The target is a tetratricopeptide repeat protein from Microbulbifer: MRLSFAEFDQDPEKGWRPFYEKRCFGAAQELLSMYIERNPGVAKKNFMLNFHAGQMCAFTGDYEAAETYFRKSYSGRVSSWSNWDAFVDANIAFINSDISDLERAKSKIEQQVTITEGAYPNFPSHLYGKKINLDVVKAFMACIGKSYSIAYHDCRI

The starting binder is a nanobody: QVQLQESGGGLVQAGGSLRLSCAASGTIFREMVAGWYRQAPGKEREFVATINPVGQTEYADSVKGRFTISRDNAKNTVYLQMNSLKPEDTAVYYCAVYRPGIDVFEPYKYYWGQGTQVTVSS

The predicted pose of the binder on its target:
């Protein structure tokens, strides 16, 4: 694994993302698992690596592995516009079909501020009028009991 | 690469109906959110309706109860049934498809059709 965190996890043309775009979820999952194993310090400092590994496991249907990775992706951080840990809770609740926990997570996500033009930090325009990750949590509610791949890919609007 | 072609536009009297079709070419249409947007002269393009791969729909308030969006994934086609048409519905209607991104900060890639004119006379 010769890639930096930014190259491996954030670059759309390197690392695991090209495999995800081709719906090769098993390959993406294996690549993330190997990268995390070989770079534990990077994974400890960047909770998104564990979150993405959890997602690839969930896309393949391995919910036990997915939950393990999701639980390693808590940030302990909250801002007015993002409650990341509530979003992690929503993912865990969905793969366990736990309606009560999912509703609780959705309520916390709904308390986030709506993104507006010119708000700090400077957000991409496609987020204007939206709350961070609320579209995904709504898709989870609408498609609870279906696969993670169906909810995440097909139930968003 | 996705290409979209609208059809079904035209001139209609107020109270009438039209059905728009949008045929998509490409292998991933069934995995995309499909929608209709419209742009009247001198105005910005506005949302009309969307439908996701599982058939869930959303509508702009101005068209609820009058317009119905539907899709036929076997034909790679999205439709807009427009009933009780009003002069205010006069616009160029565009179909669009997109696939929501994996990260919230990733902009969606929209593919747009060329548009079809709908004119509602009083």
């Amino acid at each position: 694994m010769r890639l930096s965190f930014a190259e491996f996890d954030q670059d759309p043309e390197k690392g695991w993302r090209p495999f995800y775009e081709k719906r090769c979820f098993g390959a993406a999952q294996e690549l993330l698992s190997m990268y995390i194993e070989r770079n534990p310090g990077v994974a400890k400092k960047n909770f998104m690596l564990n979150f993405h590994a959890g997602q690839m496991c969930a896309f393949t249907g391995d919910y036990e592995a997915a939950e393990t990775y999701f639980r390693k992706s808590y940030s302990g951080r909250v801002s007015s516009w993002s409650n990341w840990d509530a979003f992690v809770d929503a993912n865990i609740a969905f793969i366990n079909s736990d309606i009560s926990d999912l509703e609780r997570a959705k309520s916390k996500i709904e308390q986030q501020v709506t993104i507006t033009e010119g708000a700090y930090p400077n957000f991409p325009s496609h987020l204007y009028g939206k709350k961070i990750n609320l579209d995904v949590v709504k898709a989870f509610m609408a498609c609870i009991g279906k696969s993670y791949s169906i909810a995440y890919h097909d139930c968003r609007i | 690469q996705v290409q979209l072609q609208e059809s079904g536009g035209g001139l209609v009297q107020a109270g009438g109906s039209l059905r728009l079709s949008c045929a998509a070419s490409g292998t991933i249409f069934r995995e995309m959110v499909a929608g209709w947007y419209r742009q009247a002269p001198g105005k910005e393009r506005e949302f009309v309706a969307t439908i996701n791969p599982v058939g869930q729909t959303e509508y702009a308030d101005s068209v609820k109860g009058r317009f119905t969006i539907s899709r036929d994934n076997a034909k790679n086609t999205v439709y807009l049934q427009m009933n009780s048409l009003k002069p205010e519905d006069t616009a160029v209607y565009y179909c669009a498809v997109y696939r929501p991104g994996i990260d919230v900060f990733e902009p969606y890639k929209y593919y747009w059709g060329q548009g079809t004119q709908v004119t509602v006379s009083s």

The site is mostly helical. The nanobody's CDR2 lies against the target's C-terminal residues, D154 to I157. In CDR3, I102 rests on target W16, Y20 and Q55, D103 pairs with target R17, and F105 meets target F123, L127 and I132.

Residues belong to the binder unless marked as the target's, and numbering is sequential along each chain, without an antibody scheme. All structures are computed, and every outcome comes from comparing predicted interfaces, with nothing measured. Each mutant is made from and compared with the baseline, the best design so far.

## Mutant 1: V54I and Y98E

Together, V54I and Y98E are predicted to weaken binding greatly. I54 keeps valine's contacts with target D154 and C155. E98, however, loses tyrosine's hydrogen bond to the backbone of target I157, and V104 loses its backbone bond to target H126. The lost bonds suggest a cause, but neither mutation is tested alone.

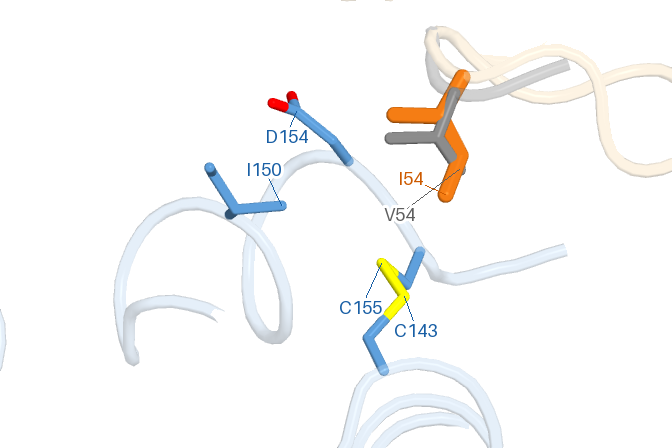
V54I beside target D154 and C155, with the old side chain gray, the new one orange and target residues blue. In every panel, a dashed line is a polar contact in that particular model; only those that persist from model to model count as bonds in the text.

## Mutant 2: E31R

E31R is predicted to strengthen binding and becomes the baseline. The CDR1 glutamate only grazes target R23 and H153, whereas arginine forms a salt bridge with target D154. Pairing with this acid apparently outweighs the cost of bringing a positive charge near target R23.

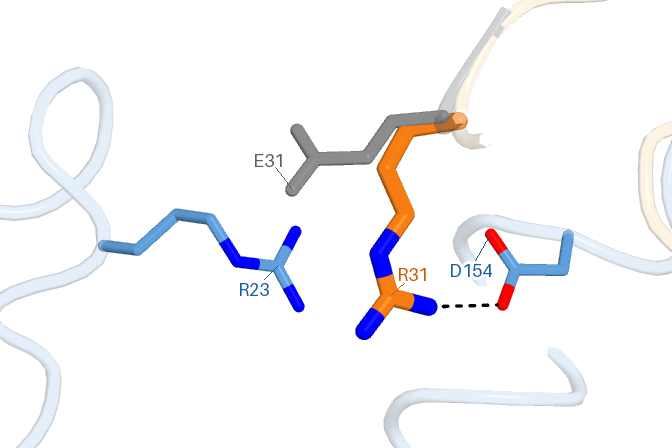
E31R with target R23 and D154.

## Mutant 3: G101P

G101P gives a better predicted binder and is carried forward. This CDR3 position keeps its backbone hydrogen bond to target R156, while R31 gains packing against target R23. Glycine is flexible and proline restricts the backbone, so the loop may now give up less freedom on binding.

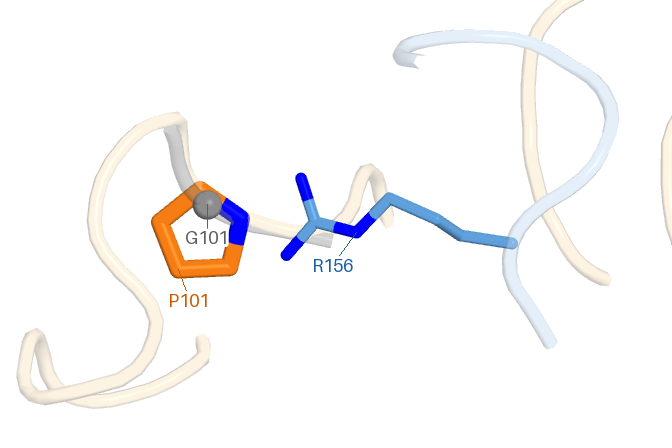
G101P with target R156.

## Mutant 4: E58K and V104P

The combination of E58K and V104P is predicted to be advantageous, and both join the baseline. K58 lies against target I157, as glutamate did. P104 retains the backbone hydrogen bond to target H126 and restores the starting design's contact with target I132. Elsewhere, F105 reaches target W81, R99 settles against target R23, and R31 shifts from that arginine toward target D154, although Y98 loses its bond to target I157.

Proline may stiffen CDR3 further, and lysine may suit the target's nearby terminal carboxylate. Their contributions cannot be separated.

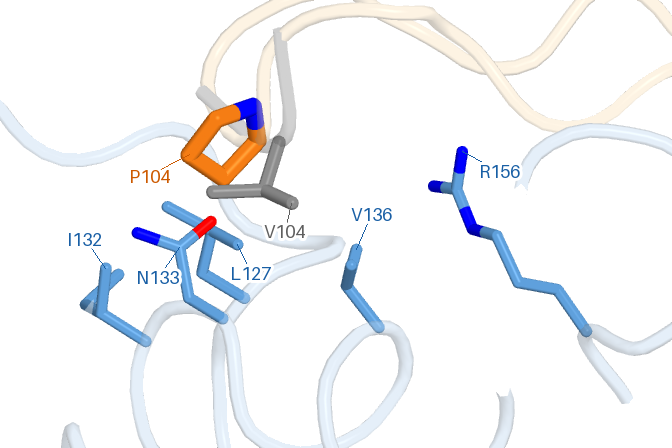
V104P among target L127, I132, N133, V136 and R156.

## Mutant 5: V54L and Y108F

With V54L and Y108F, the nanobody is a poorer predicted binder. Leucine touches target D154 but loses valine's contact with target C155, while F108 still rests on target H126. R31 and R99 also lose packing. A poorer fit at position 54 is plausible, though removing the tyrosine hydroxyl could contribute.

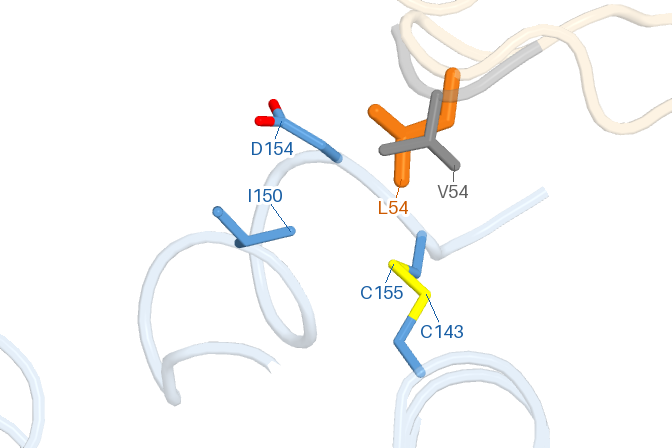
V54L near target C143, I150, D154 and C155.

## Mutant 6: P53Y

P53Y is predicted to be damaging. Either ring lies against target D154, but in the mutant R99 loses its packing on target R23 and a salt bridge that the baseline makes with target E21. Replacing proline may alter the CDR2 turn and, through it, how the nanobody sits.

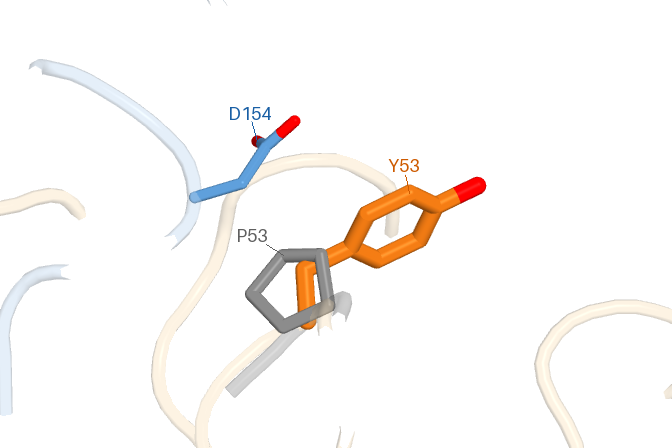
P53Y with target D154.

## Mutant 7: Q56Y and I102V

Q56Y with I102V is predicted to weaken binding. Glutamine only skirts the site, whereas Y56 packs against target A142 and hydrogen bonds to its backbone. V102 keeps target Y20 and the backbone bond to target Y152, but loses packing on target W16, Q55 and Y152. F105 gains target I132, and R99 loses its salt bridge. Valine, one carbon smaller, probably underfills this largely aromatic pocket, although the pairing leaves the cause uncertain.

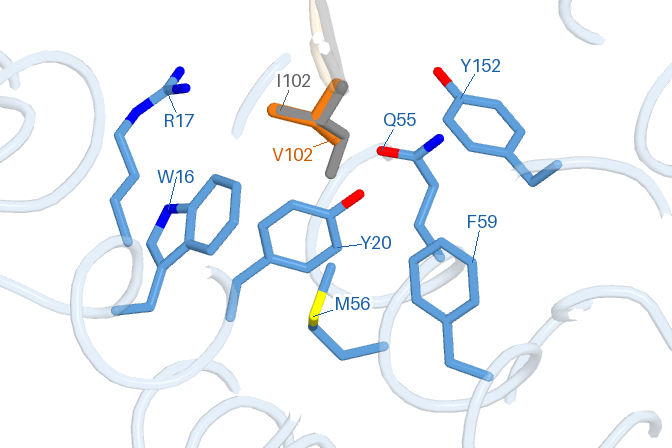
I102V among target W16, Y20, Q55 and Y152.

## Mutant 8: P53T

P53T makes a poorer predicted binder. Threonine stays against target D154 and adds hydrogen bonds to its backbone and side chain, while R31 and R99 lose packing. As with tyrosine, the loss may reflect proline's role in shaping CDR2. New hydrogen bonds need not bring a net gain, since polar groups must give up water to form them.

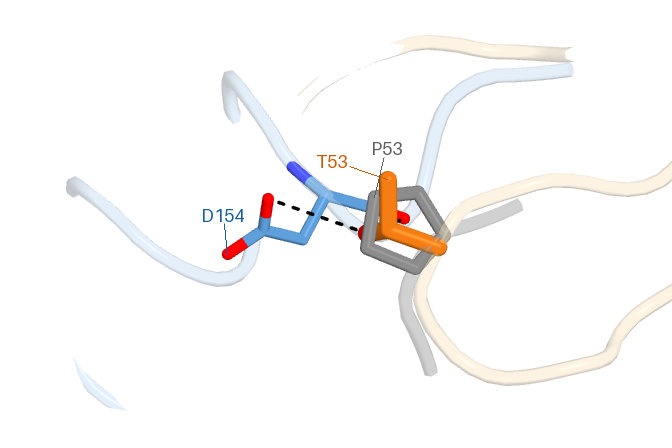
P53T with target D154.

## Mutant 9: I51V

I51V is predicted to be tolerated, and the baseline stays as it is. Both side chains merely brush target I157, so shortening this CDR2 residue removes little from the interface.

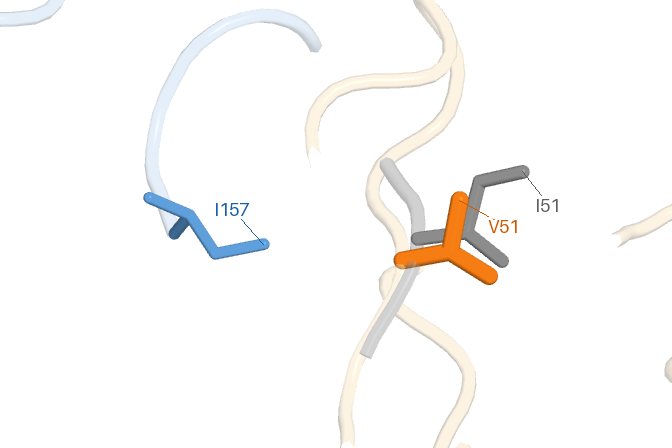
I51V with target I157.

## Mutant 10: Q56Y and P101I

Combining Q56Y with P101I is predicted to be damaging. Y56 again meets target A142, now without the hydrogen bond, and R31 and R99 lose packing. I101 preserves the backbone bond to target R156 but lacks proline's constraint. That fits the explanation offered for G101P, yet Q56Y appears in both this mutant and mutant 7 and may carry its own cost.

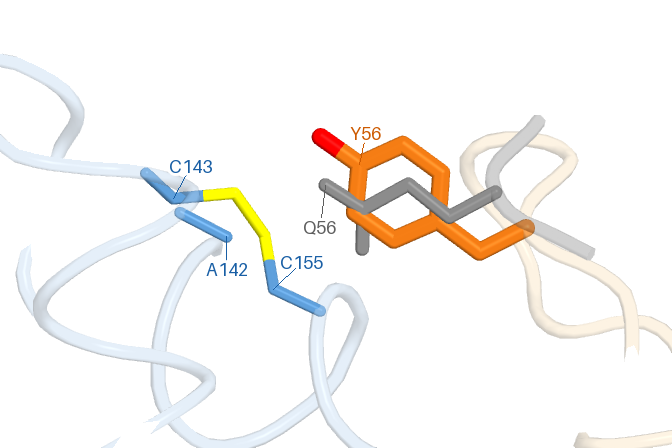
Q56Y near target A142, C143 and C155.

## Mutant 11: R31Y and R99P

R31Y and R99P together weaken predicted binding. Y31 gives up the salt bridge and packing with target D154. P99 makes no consistent contact, whereas arginine bonded to both the side chain and backbone of target E21 and lay against target R23. Y108 gains a hydrogen bond to target K130, which seems too little to replace the lost charge pairs.

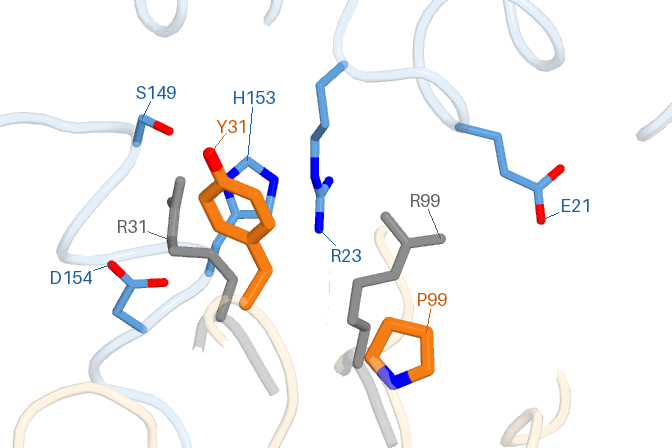
R31Y and R99P with target E21, R23, H153 and D154.

## Mutant 12: N52K and P101W

N52K with P101W is predicted to be severely damaging. The mutant cannot be placed reliably on the target, so its contacts are unknown. In the baseline, N52 hydrogen bonds to the backbone of target D154, C155 and R156, and P101 also bonds to target R156. A long lysine is unlikely to reproduce the compact amide's network, and tryptophan may crowd the loop. Either could be responsible.

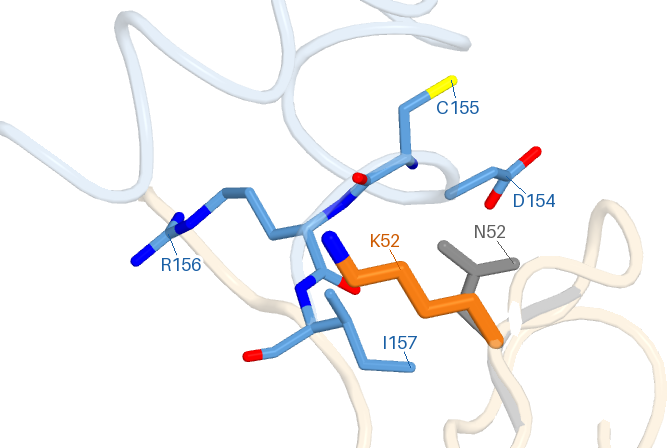
N52K, laid onto the baseline's pose, with target D154 to I157.

## Mutant 13: P100I and F105G

The mutant carrying P100I and F105G is a poorer predicted binder. I100 keeps target R156 and adds target I157. Glycine, however, vacates the patch of target W81, F123, P124 and L127 that phenylalanine covered, and R31 and R99 lose packing. Uncovering this hydrophobic surface is the likelier cause, though losing a proline may also matter.

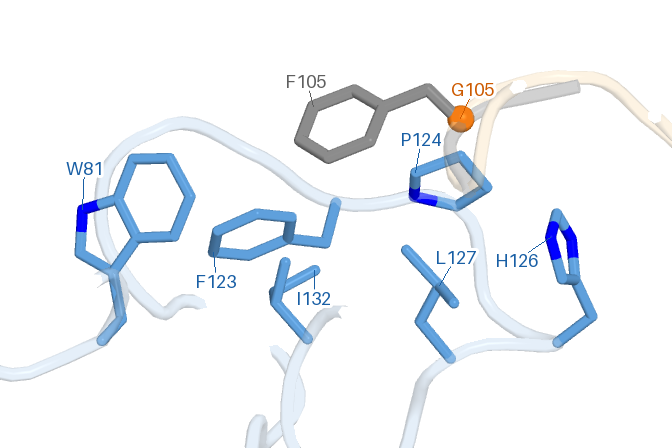
F105G beside target W81, F123, P124 and L127.

## Mutant 14: T57N

T57N leaves predicted binding about the same and is not kept. Threonine and asparagine are both small and polar, and neither makes more than glancing contact with target I157.

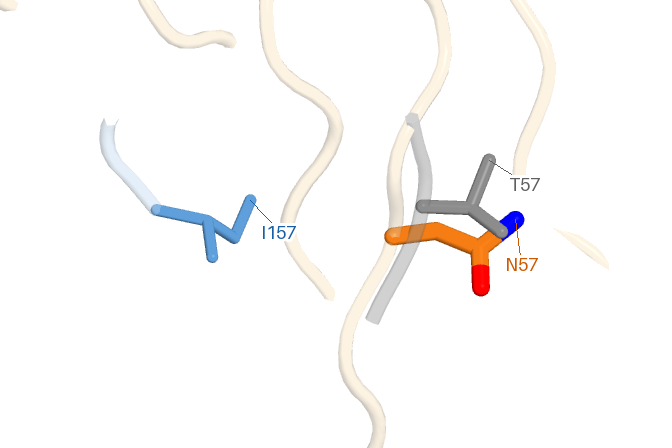
T57N with target I157.

## Mutant 15: Y108R

Y108R is predicted to be tolerated, without displacing the baseline. Tyrosine's packing on target H126 disappears, and arginine sits near the like charge of target K130. Both changes look unfavorable, so the contacts do not explain the result.

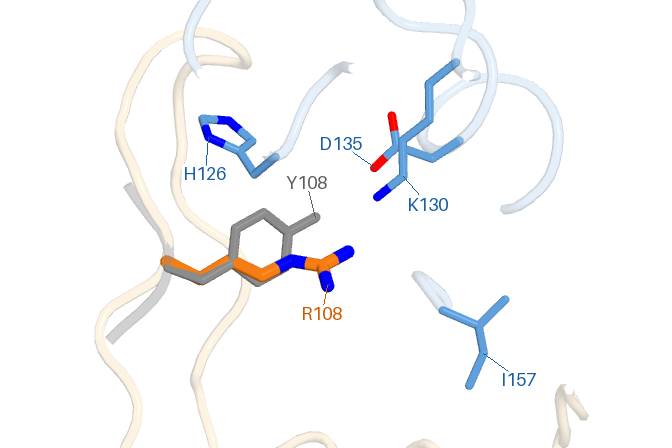
Y108R near target H126, K130 and D135.

## Mutant 16: P53S and V54L

P53S plus V54L is predicted to weaken binding. Serine trades proline's packing on target D154 for a hydrogen bond, leucine again misses target C155, and R31 no longer packs on target D154. The result agrees with a preference for proline and valine in this turn, without showing which matters more.

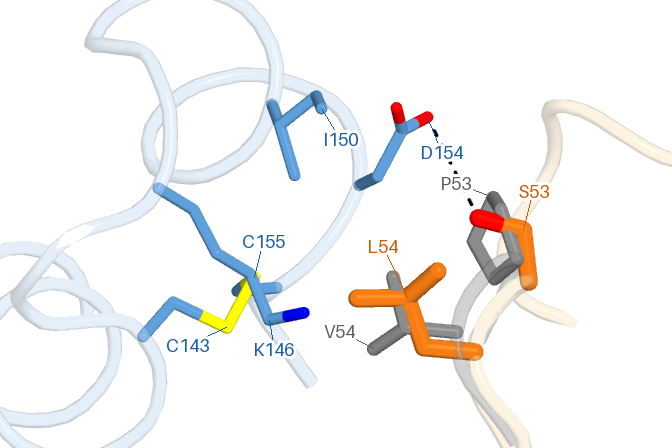
P53S and V54L near target I150, D154 and C155.

## Mutant 17: E106Q

E106Q has little predicted effect on binding and is not adopted. Glutamine keeps the backbone hydrogen bond to target H126 but loses the salt bridge to target R17, perhaps cheaply because D103 also pairs with that arginine. R31 and R99 lose packing here too, so that recurring change cannot by itself explain the earlier poorer mutants.

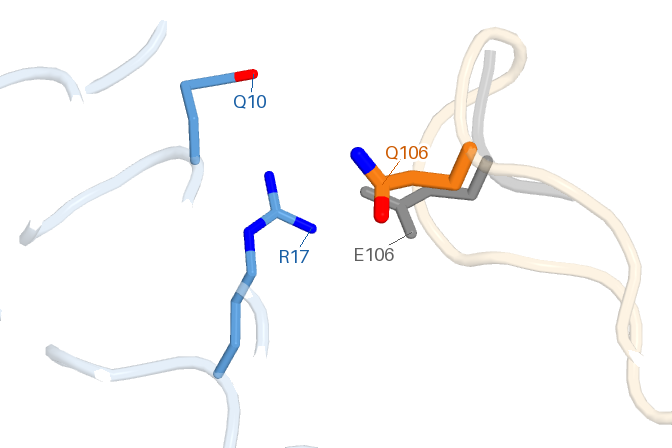
E106Q with target Q10 and R17.

## Mutant 18: T50R and P53L

T50R and P53L yield a poorer predicted binder. R50 still touches target I157, and L53 stays against target D154, adding a bond between their backbones. However, N52 loses its own bond to that residue and R99 leaves target R23, while R31 and K58 approach the like charges of target R23 and K138, respectively. The larger side chains may displace CDR2.

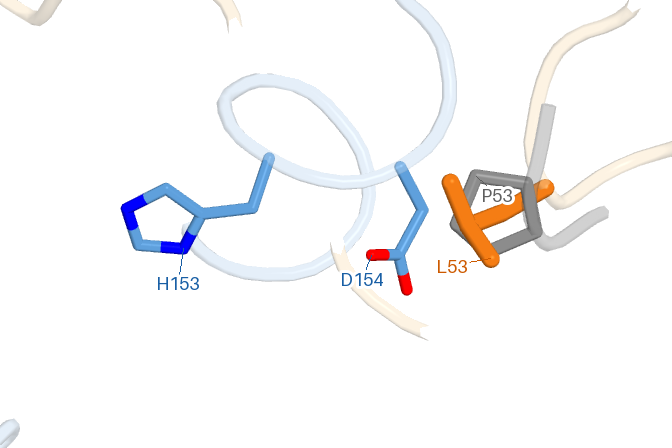
P53L with target H153 and D154.

## The resulting design

The best design is mutant 4, which carries E31R, E58K, G101P and V104P: QVQLQESGGGLVQAGGSLRLSCAASGTIFRRMVAGWYRQAPGKEREFVATINPVGQTKYADSVKGRFTISRDNAKNTVYLQMNSLKPEDTAVYYCAVYRPPIDPFEPYKYYWGQGTQVTVSS

It is a far better predicted binder than the starting nanobody, and its interface is modelled with confidence.

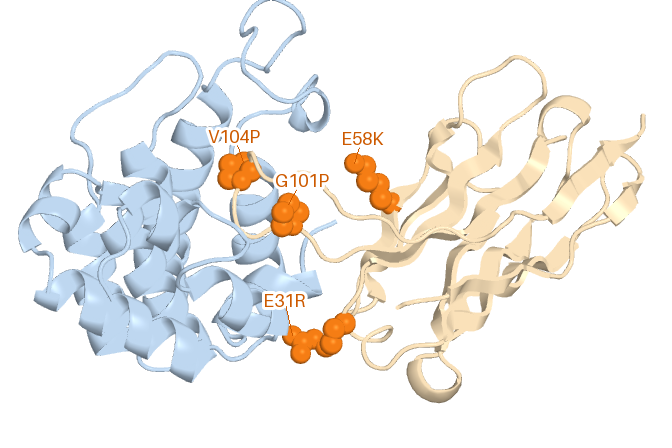
The final complex, with the target pale blue, the binder pale orange and side chains that differ from the start as orange spheres.

Against this target, the predictions favor a proline-rich CDR3, including P101 and P104, that presents substantial hydrophobic side chains. I102 fills the pocket at target W16, Y20 and Y152, and aromatic F105 covers target W81, F123 and L127. Complementary charges surround them: R31 for target D154, R99 for target E21 and D103 for target R17, though only R31 is tested alone. Along the target's C-terminus, they favor a compact CDR2, with N52 bonding to the backbone, proline at 53 and valine at 54, accompanied by K58.

Positions 51, 57, 106 and 108 each tolerate the single mutation tried. The predictions argue against replacing P53, even for extra hydrogen bonds. On the weaker evidence of paired mutations, they also discourage shrinking 102 or 105, enlarging 52, 54 or 101, and placing an acid at 98.